The target is the pentacotripeptide-repeat region of a PRORP domain-containing protein from Malus baccata.

Target sequence: MLRKDFRPECSTTDVLIQGLCDASRALEALNIMRGATIDFGFRSTEKSYENLIRGLCEDEKLEEVLKLQAKMVGKRFKPNSEVYNAFISGYMKQGNKEVAERLKIEMLDA

Starting nanobody, numbered sequentially along the chain: QVQLVETGGGLVQPGGSLRLSCTASGFPISLYDMTWYRQAPGKQRELVAVIKMLSGETNYTDSVRGRFTISRDNTKNMVYLQMNSLKPEDTAVYYCNVYGRNSWGQGTQVTVSS

Backbone model:
């Protein structure tokens, strides 16, 4: 069987990212997205960023997700209510009520 | 130990530009709204610019809107202030800080004079 030369399509990568996030493997999904960007020039969609953010917050990888959100803002993917709620829930799970409250206020001002 | 160090100030002609940098240590800026303040001789310290924690939304005092730009780099733990079209009234010591915090670094002097 000959090796195929191809690049991942955005929709294919989005499905993989969602599947890994749904399986509580969001950090693996993040690494796959970074690798696809480097190796194939893949450009992540807003949906892929949102799925990763939700997954990373659910997996309590809050330092990694803050780095991703800063990158998302740099690409003009503004956080929506789902992104804010993911961060709020993540910080509440870790007992950081002060950060969660600041994020609730930020969301209302948006 | 929380520390914020401002650099990049200097003497510049009216209409000129400067870029201020703020290096934070002892805490991650990613968890906070970050600010620039300034204090002119004989005046109270005033808020100049704010950048929000998550959205990155920015706000400015009216006298600098359209001329100054606050930005942040959470991975380097740094905050910046790009100052364009500088005027003599922008002459002040500039300080960066966490929003709501009442402890200040040495600041960086900006002097706009012909």
């Amino acid at each position: 069987m000959l090796r195929k030369d191809f690049r991942p399509e955005c929709s294919t990568t989005d499905v993989l990212i969602q599947g890994l996030c749904d399986a509580s493997r969001a950090l693996e999904a993040l690494n796959i997205m970074r690798g696809a960007t480097i190796d194939f020039g893949f450009r992540s969609t807003e949906k892929s960023y949102e799925n990763l953010i939700r997954g990373l917050c659910e997996d309590e990888k809050l330092e990694e997700v803050l780095k991703l959100q800063a990158k998302m803002v740099g690409k003009r993917f503004k956080p929506n209510s789902e992104v804010y709620n993911a961060f709020i829930s993540g910080y509440m799970k870790q007992g950081n009520k002060e950060v969660a409250e600041r994020l609730k206020i930020e969301m209302l001002d948006a | 130990q929380v520390q914020l160090v401002e650099t990049g100030g200097g003497l510049v002609q009216p209409g000129g530009s400067l870029r201020l940098s703020c290096t934070a240590s002892g805490f991650p800026i990613s968890l906070y709204d970050m600010t620039w303040y300034r204090q002119a001789p004989g005046k109270q310290r005033e808020l100049v610019a704010v950048i929000k924690m998550l959205s990155g939304e920015t706000n400015y005092t009216d006298s600098v809107r359209g001329r100054f730009t606050i930005s942040r780099d959470n991975t380097k733990n740094m905050v910046y202030l790009q100052m364009n079209s500088l005027k003599p009234e922008d002459t002040a010591v500039y300080y960066c800080n966490v929003y709501g915090r009442n402890s200040w670094g040495q600041g960086t002097q900006v002097t706009v004079s012909s």

All structures and outcomes here are computed predictions, and none has been checked by experiment.

## Variant 1: M53K, L54I, G56Y

The first baseline is the starting nanobody, which has no reliable pose on the target, so these three CDR2 positions have no assignable contacts. In predicted binding, M53K, L54I and G56Y together make the binder inferior to the baseline. The variant also lacks a dependable pose, leaving the loss unexplained.

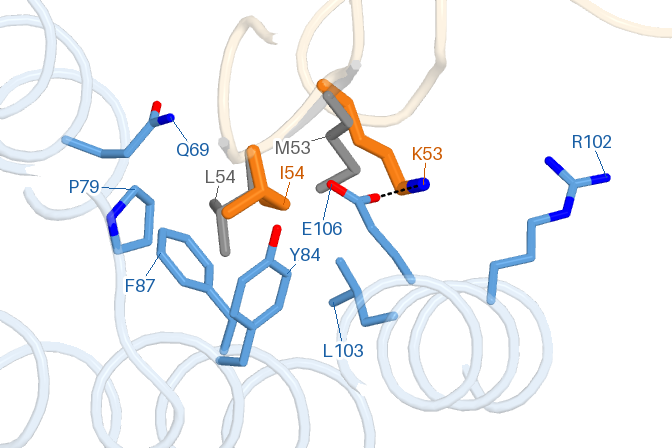
Binder mutations L54I and M53K (old side chains gray, new orange) with target residues in blue, including Y84, F87, L103 and E106. Only one of the repeated predictions is pictured each time, with dashes for its possible hydrogen bonds; a bond that most other predictions lack is treated as absent in the text.

## Variant 2: S30N, L54F

S30N puts an amide in CDR1 and L54F an aromatic ring in CDR2, replacing residues with no known partners. The predicted binding verdict is that the pair worsens the design. Placement remains uncertain, and neither mutation can be singled out.

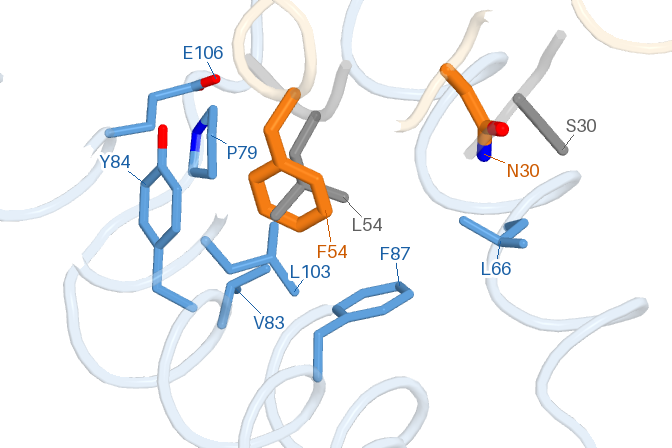
Binder mutations L54F and S30N with target residues including L66, Y84 and F87.

## Variant 3: S30Q, L31F

S30Q and L31F enlarge adjacent CDR1 residues whose contacts are undefined. Their computed effect is unfavorable for binding. No trustworthy pose emerges to show whether the added bulk is responsible.

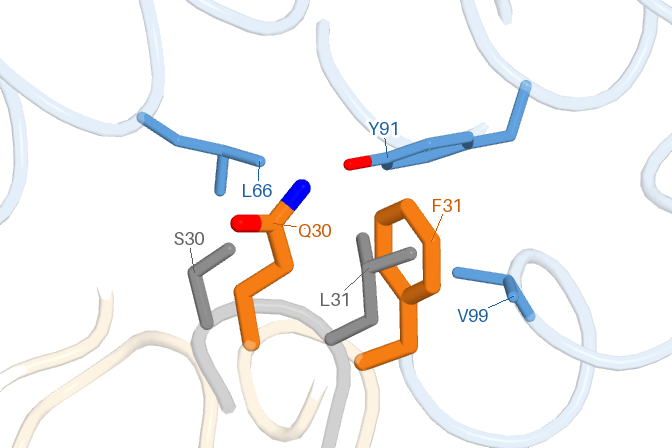
Binder mutations L31F and S30Q with target L66, Y91 and V99.

## Variant 4: M53W

M53W replaces a flexible CDR2 methionine, its partners unknown, with a large, rigid ring system. There is reason to expect that it makes binding weaker. The loss belongs to this mutation alone, but its structural cause is unclear.

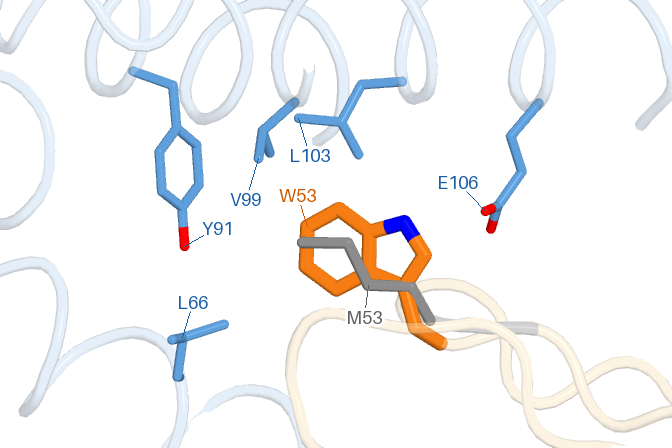
Binder mutation M53W with target residues including Y91, V99 and L103.

## Variant 5: M53L

M53L swaps the same methionine for a branched hydrophobic residue of similar size. It presumably leaves the binder inferior to the baseline in modelled binding. There is still no settled pose, though the losses with both leucine and tryptophan suggest that hydrophobicity alone is insufficient here.

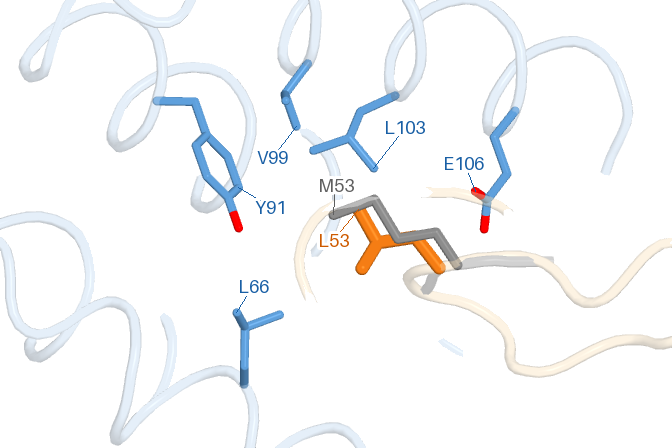
Binder mutation M53L with target residues including L66, V99 and L103.

## Variant 6: D33N, L54Y

D33N removes a negative charge from CDR1, while L54Y adds a phenol ring to CDR2; neither old residue has established contacts. The verdict on predicted binding is a decline. Without a credible complex, the reason stays open.

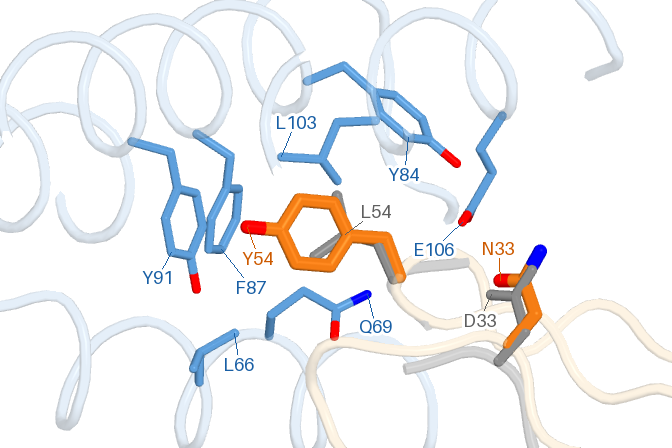
Binder mutations L54Y and D33N with target residues including Q69, Y84, F87 and E106.

## Variant 7: L54D

L54D turns the CDR2 leucine, still without known partners, into a short acid. The predicted effect on binding is unfavorable. The pose remains unresolved, so a preference for a nonpolar side chain is only an inference.

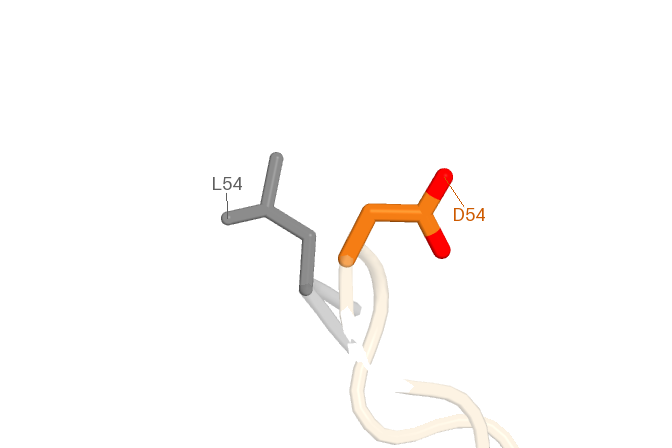
Binder mutation L54D, with the old binder laid onto the new pose and no target residue near enough to draw.

## Variant 8: D33N, L54H

D33N in CDR1 now accompanies L54H in CDR2, again with no defined contacts beforehand. Binding is expected to be weaker. The variant cannot be placed reliably enough to say why, and the starting nanobody remains the baseline.

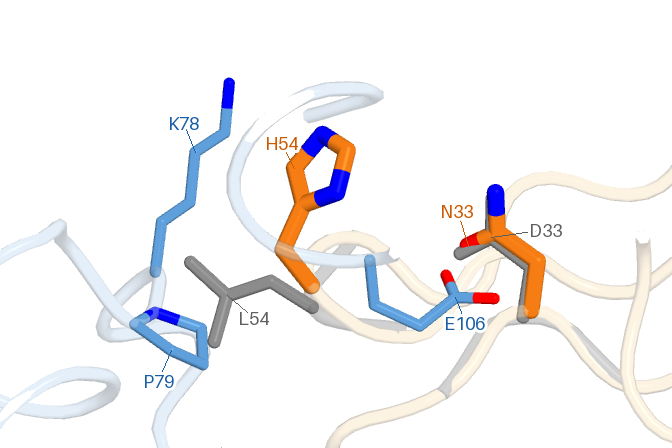
Binder mutations L54H and D33N with target K78, P79 and E106, the old binder laid onto the new pose.

## Variant 9: S55N, E57D

In CDR2, S55N exchanges a hydroxyl for an amide and E57D shortens an acid, both at positions without assigned partners. In predicted binding, the pair makes the binder superior to the baseline, and both mutations are carried forward.

A well-defined pose now appears. Binder N55 makes backbone hydrogen bonds with target K78 and E106, rests against P79 and E106, and hydrogen-bonds to Y84. Binder D57 forms a salt bridge with target K78. This polar network plausibly fixes the loop in place, although the credit cannot be divided between the mutations.

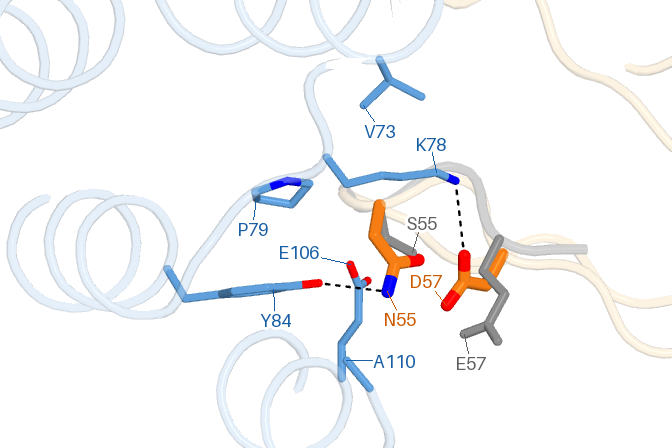
Binder mutations S55N and E57D with target residues including K78, P79, Y84 and E106.

## Variant 10: S30G, Y32T

S30G and Y32T shrink two CDR1 residues: S30 lies against target L66, and Y32 against target R102. The computed verdict is worsened binding. The pose becomes uncertain again, perhaps because smaller side chains give up that packing and glycine loosens the loop.

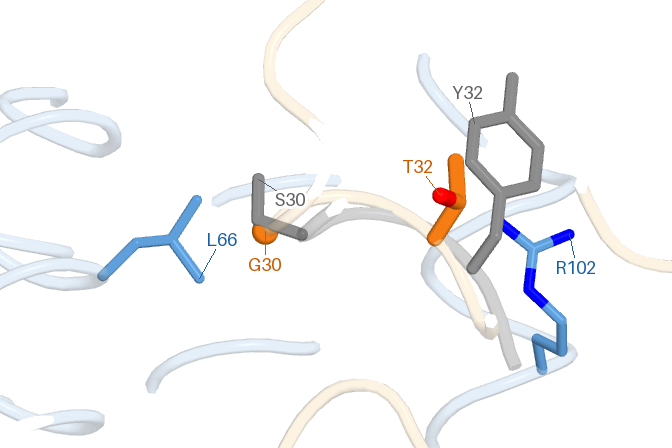
Binder mutations S30G and Y32T with target L66 and R102.

## Variant 11: P28E, N55S, D57S

P28E changes a CDR1 proline with no lasting target contact. N55S and D57S replace the CDR2 residues that together engage target K78, P79, Y84 and E106. The modelled effect is unfavorable for binding. No reliable pose survives, which fits an anchoring role for the amide and the acid, though losing the proline may also matter.

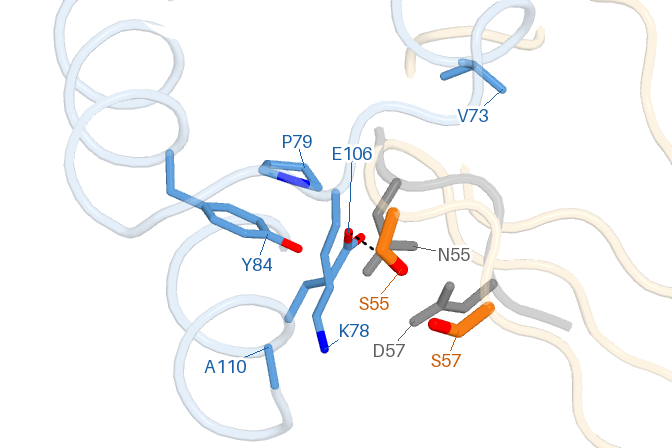
Binder mutations N55S and D57S with target residues including K78, Y84 and E106.

## Variant 12: Y32F

Y32F removes only the hydroxyl from the CDR1 tyrosine that leans on target R102. There is reason to expect much weaker binding. The binder loses its defined placement, suggesting that the hydroxyl matters. The contacts do not explain why, since Y32 shows no hydrogen bond to the target.

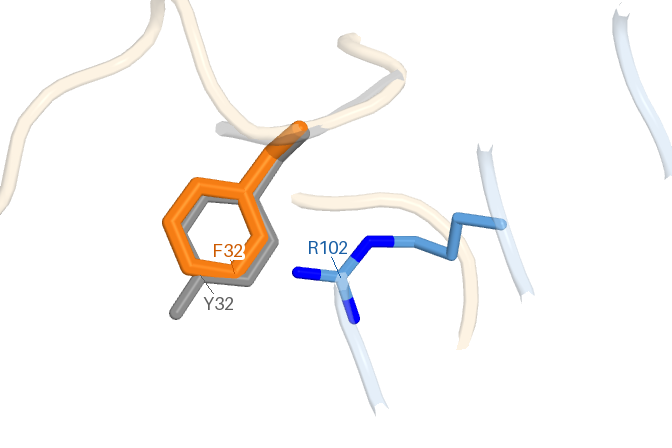
Binder mutation Y32F with target R102, the variant laid onto the earlier design's pose.

## Variant 13: G56F

G56F adds an aromatic side chain to CDR2 where glycine only grazes target K78. It presumably makes the binder far superior to the baseline in computed binding, and it is kept.

Binder F56 packs against target V73. The likely benefit is that the ring covers a nonpolar patch of helix that glycine cannot reach, adding hydrophobic contact between the binder's polar anchors N55 and D57.

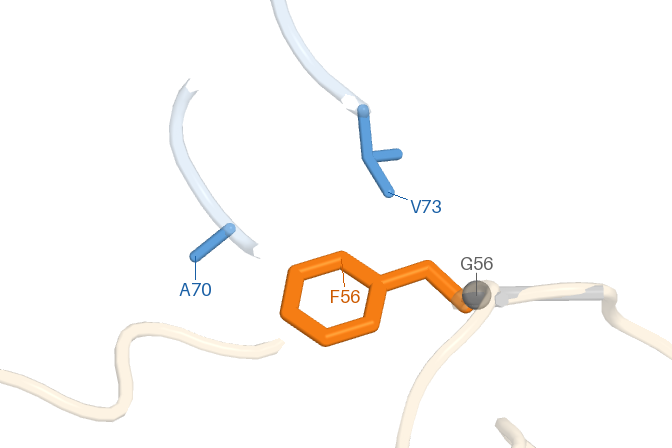
Binder mutation G56F with target A70 and V73.

## Variant 14: D33A, K52E, Y99K

D33A removes a CDR1 acid that sits near the like-charged target E106. K52E reverses the charge of a CDR2 lysine that touches target E106 and forms a salt bridge with target D109. Y99K changes a CDR3 residue with no consistent target contact. The predicted binding verdict is an improvement, and all three join the baseline.

Neither A33 nor K99 of the binder engages the target steadily. Binder E52 still touches target E106, but loses the salt bridge and brings its own negative charge close. Relief of repulsion at position 33 may outweigh that cost, but the contacts do not clearly explain the gain, and no mutation is isolated.

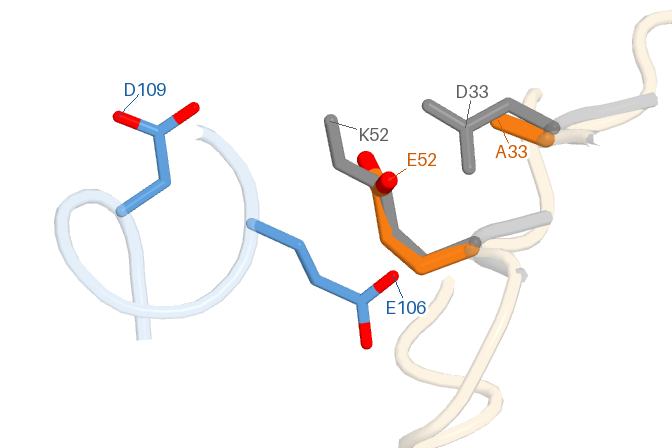
Binder mutations K52E and D33A with target E106 and D109.

## Variant 15: L54I

L54I moves the branch point of a CDR2 leucine nestled among target Q69, P79, Y84, F87 and L103, with a backbone hydrogen bond to E106. The computed effect is unfavorable for binding.

Binder I54 keeps most of these contacts and adds a backbone hydrogen bond to target Q69, but no longer reaches P79. Since the two side chains are isomers, this largely hydrophobic pocket appears to select for shape.

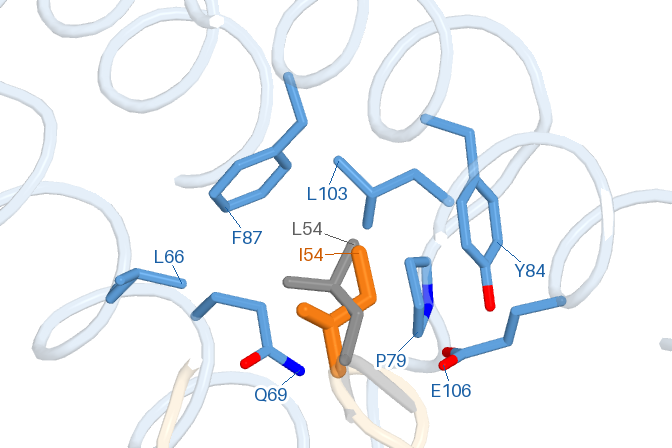
Binder mutation L54I with target residues including Q69, P79, Y84, F87 and L103.

## Variant 16: L31E, Y32W, E52S

In CDR1, L31E replaces a leucine that touches target Y91 and V99 and has a backbone hydrogen bond to R102, while Y32W enlarges the ring against R102. In CDR2, E52S removes the acid beside target E106. Together they are expected to weaken binding.

Binder E31 keeps the V99 contact and the backbone bond but loses target Y91. Binder W32 still meets R102, and S52 touches E106 without the charge conflict. Elsewhere, binder S30 gains target L66, binder N55 trades packing against E106 for Y84, and binder L54 loses P79. Placing a charge on a hydrophobic patch may cost more than the relieved repulsion returns, though the tryptophan could also contribute.

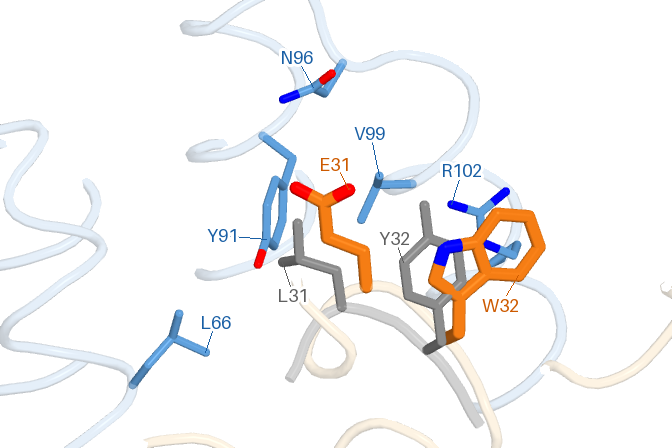
Binder mutations L31E and Y32W with target residues including Y91, V99 and R102.

## Variant 17: L31F, Y32L, D57N

L31F and Y32L alter the CDR1 pair that covers target Y91, V99 and R102, and D57N neutralizes the CDR2 partner of target K78. In predicted binding, they make the binder far inferior to the baseline.

Binder F31 retains the leucine's contacts and adds target L66, L32 still touches target R102, and binder M53 now touches it too. Binder N57 holds target K78 by a hydrogen bond in place of the salt bridge. Losing the charge pair, the tyrosine or both probably outweighs the extra packing.

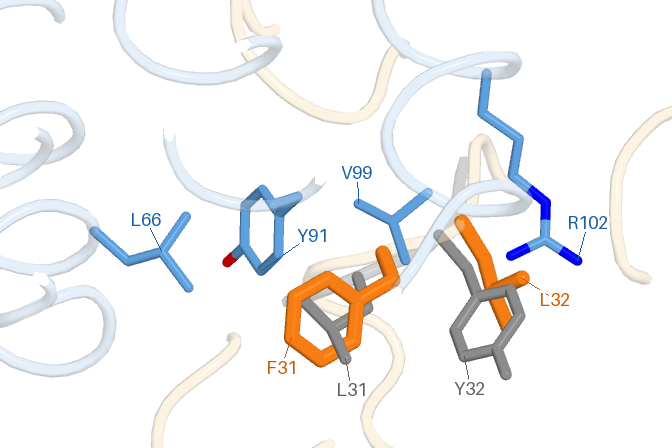
Binder mutations L31F and Y32L with target L66, Y91, V99 and R102.

## Variant 18: M53A

M53A truncates the CDR2 methionine that lies against target L103 and makes a backbone hydrogen bond to E106. The verdict is greatly worsened binding in the prediction.

Binder A53 keeps the backbone bond but loses target L103. Binder L31 also loses its backbone bond to R102, and binder L54 leaves P79 while gaining a backbone bond to Q69. Methionine seems to fill space that helps seat both loops. Its long, unbranched shape may also explain the earlier losses with leucine and tryptophan.

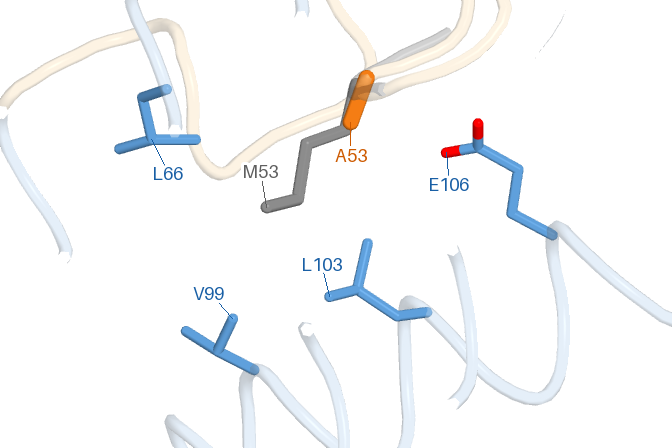
Binder mutation M53A with target L66, V99, L103 and E106.

## Variant 19: N55T

N55T puts a shorter, branched residue in CDR2, where asparagine hydrogen-bonds to target Y84, makes backbone bonds with K78 and E106, and touches P79 and E106. The predicted effect is strongly unfavorable for binding.

Binder T55 rests against target P79 and Y84 and keeps the backbone bond to E106, but the hydrogen bonds to Y84 and K78 disappear. Threonine probably lacks the reach and geometry that let the amide connect these partners.

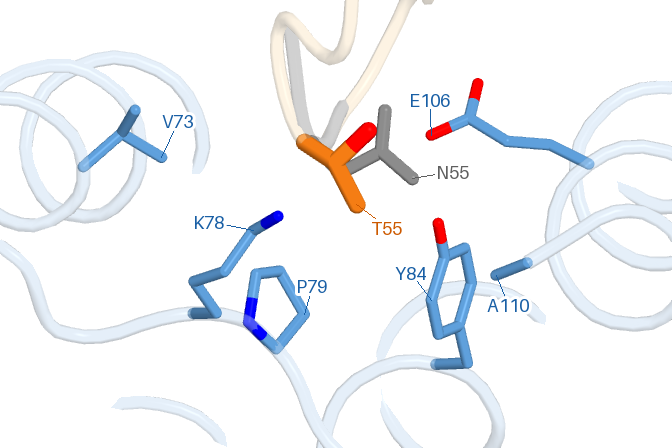
Binder mutation N55T with target residues including K78, P79, Y84 and E106.

## The resulting design and the target's preferences

The best design is variant 14, which carries D33A, K52E, S55N, G56F, E57D and Y99K and is predicted to bind far better than the starting nanobody.

Final sequence: QVQLVETGGGLVQPGGSLRLSCTASGFPISLYAMTWYRQAPGKQRELVAVIEMLNFDTNYTDSVRGRFTISRDNTKNMVYLQMNSLKPEDTAVYYCNVKGRNSWGQGTQVTVSS

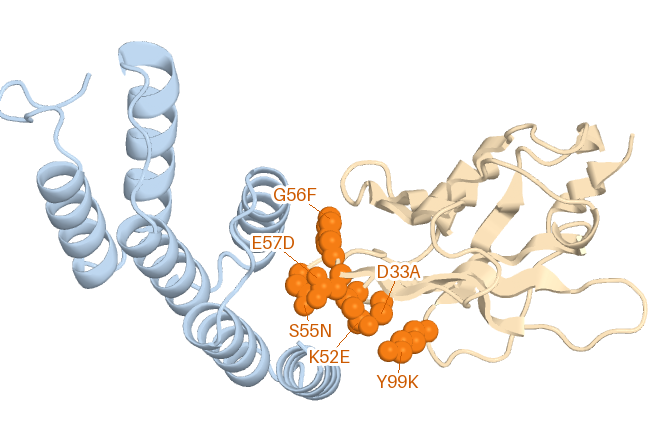
The whole final complex, with the target pale blue, the binder pale orange and side chains that differ from the start as orange spheres.

The predictions favor an interface carried by CDR2 and supported by CDR1. On the hydrophobic side, they favor a long, flexible methionine at binder position 53 against target L103, leucine at 54 in the pocket around target Y84 and F87, and phenylalanine at 56, which in the final complex covers target A70 and V73. On the polar side, they favor asparagine at 55 for its hydrogen bonds and aspartate at 57 opposite target K78. In CDR1, they favor tyrosine at 32 against target R102 and leucine at 31 on target Y91 and V99. The evidence for positions 31 and 57 comes only from combined mutations.

The predictions argue against truncating binder M53, changing the branching of L54, replacing N55 with threonine or removing the Y32 hydroxyl, conservative as some of those changes look. Charge near target E106 is less settled: binder A33, E52 and K99 are favored only as a set, and E52 leaves two acids close together, so it should not be taken as a requirement of this target.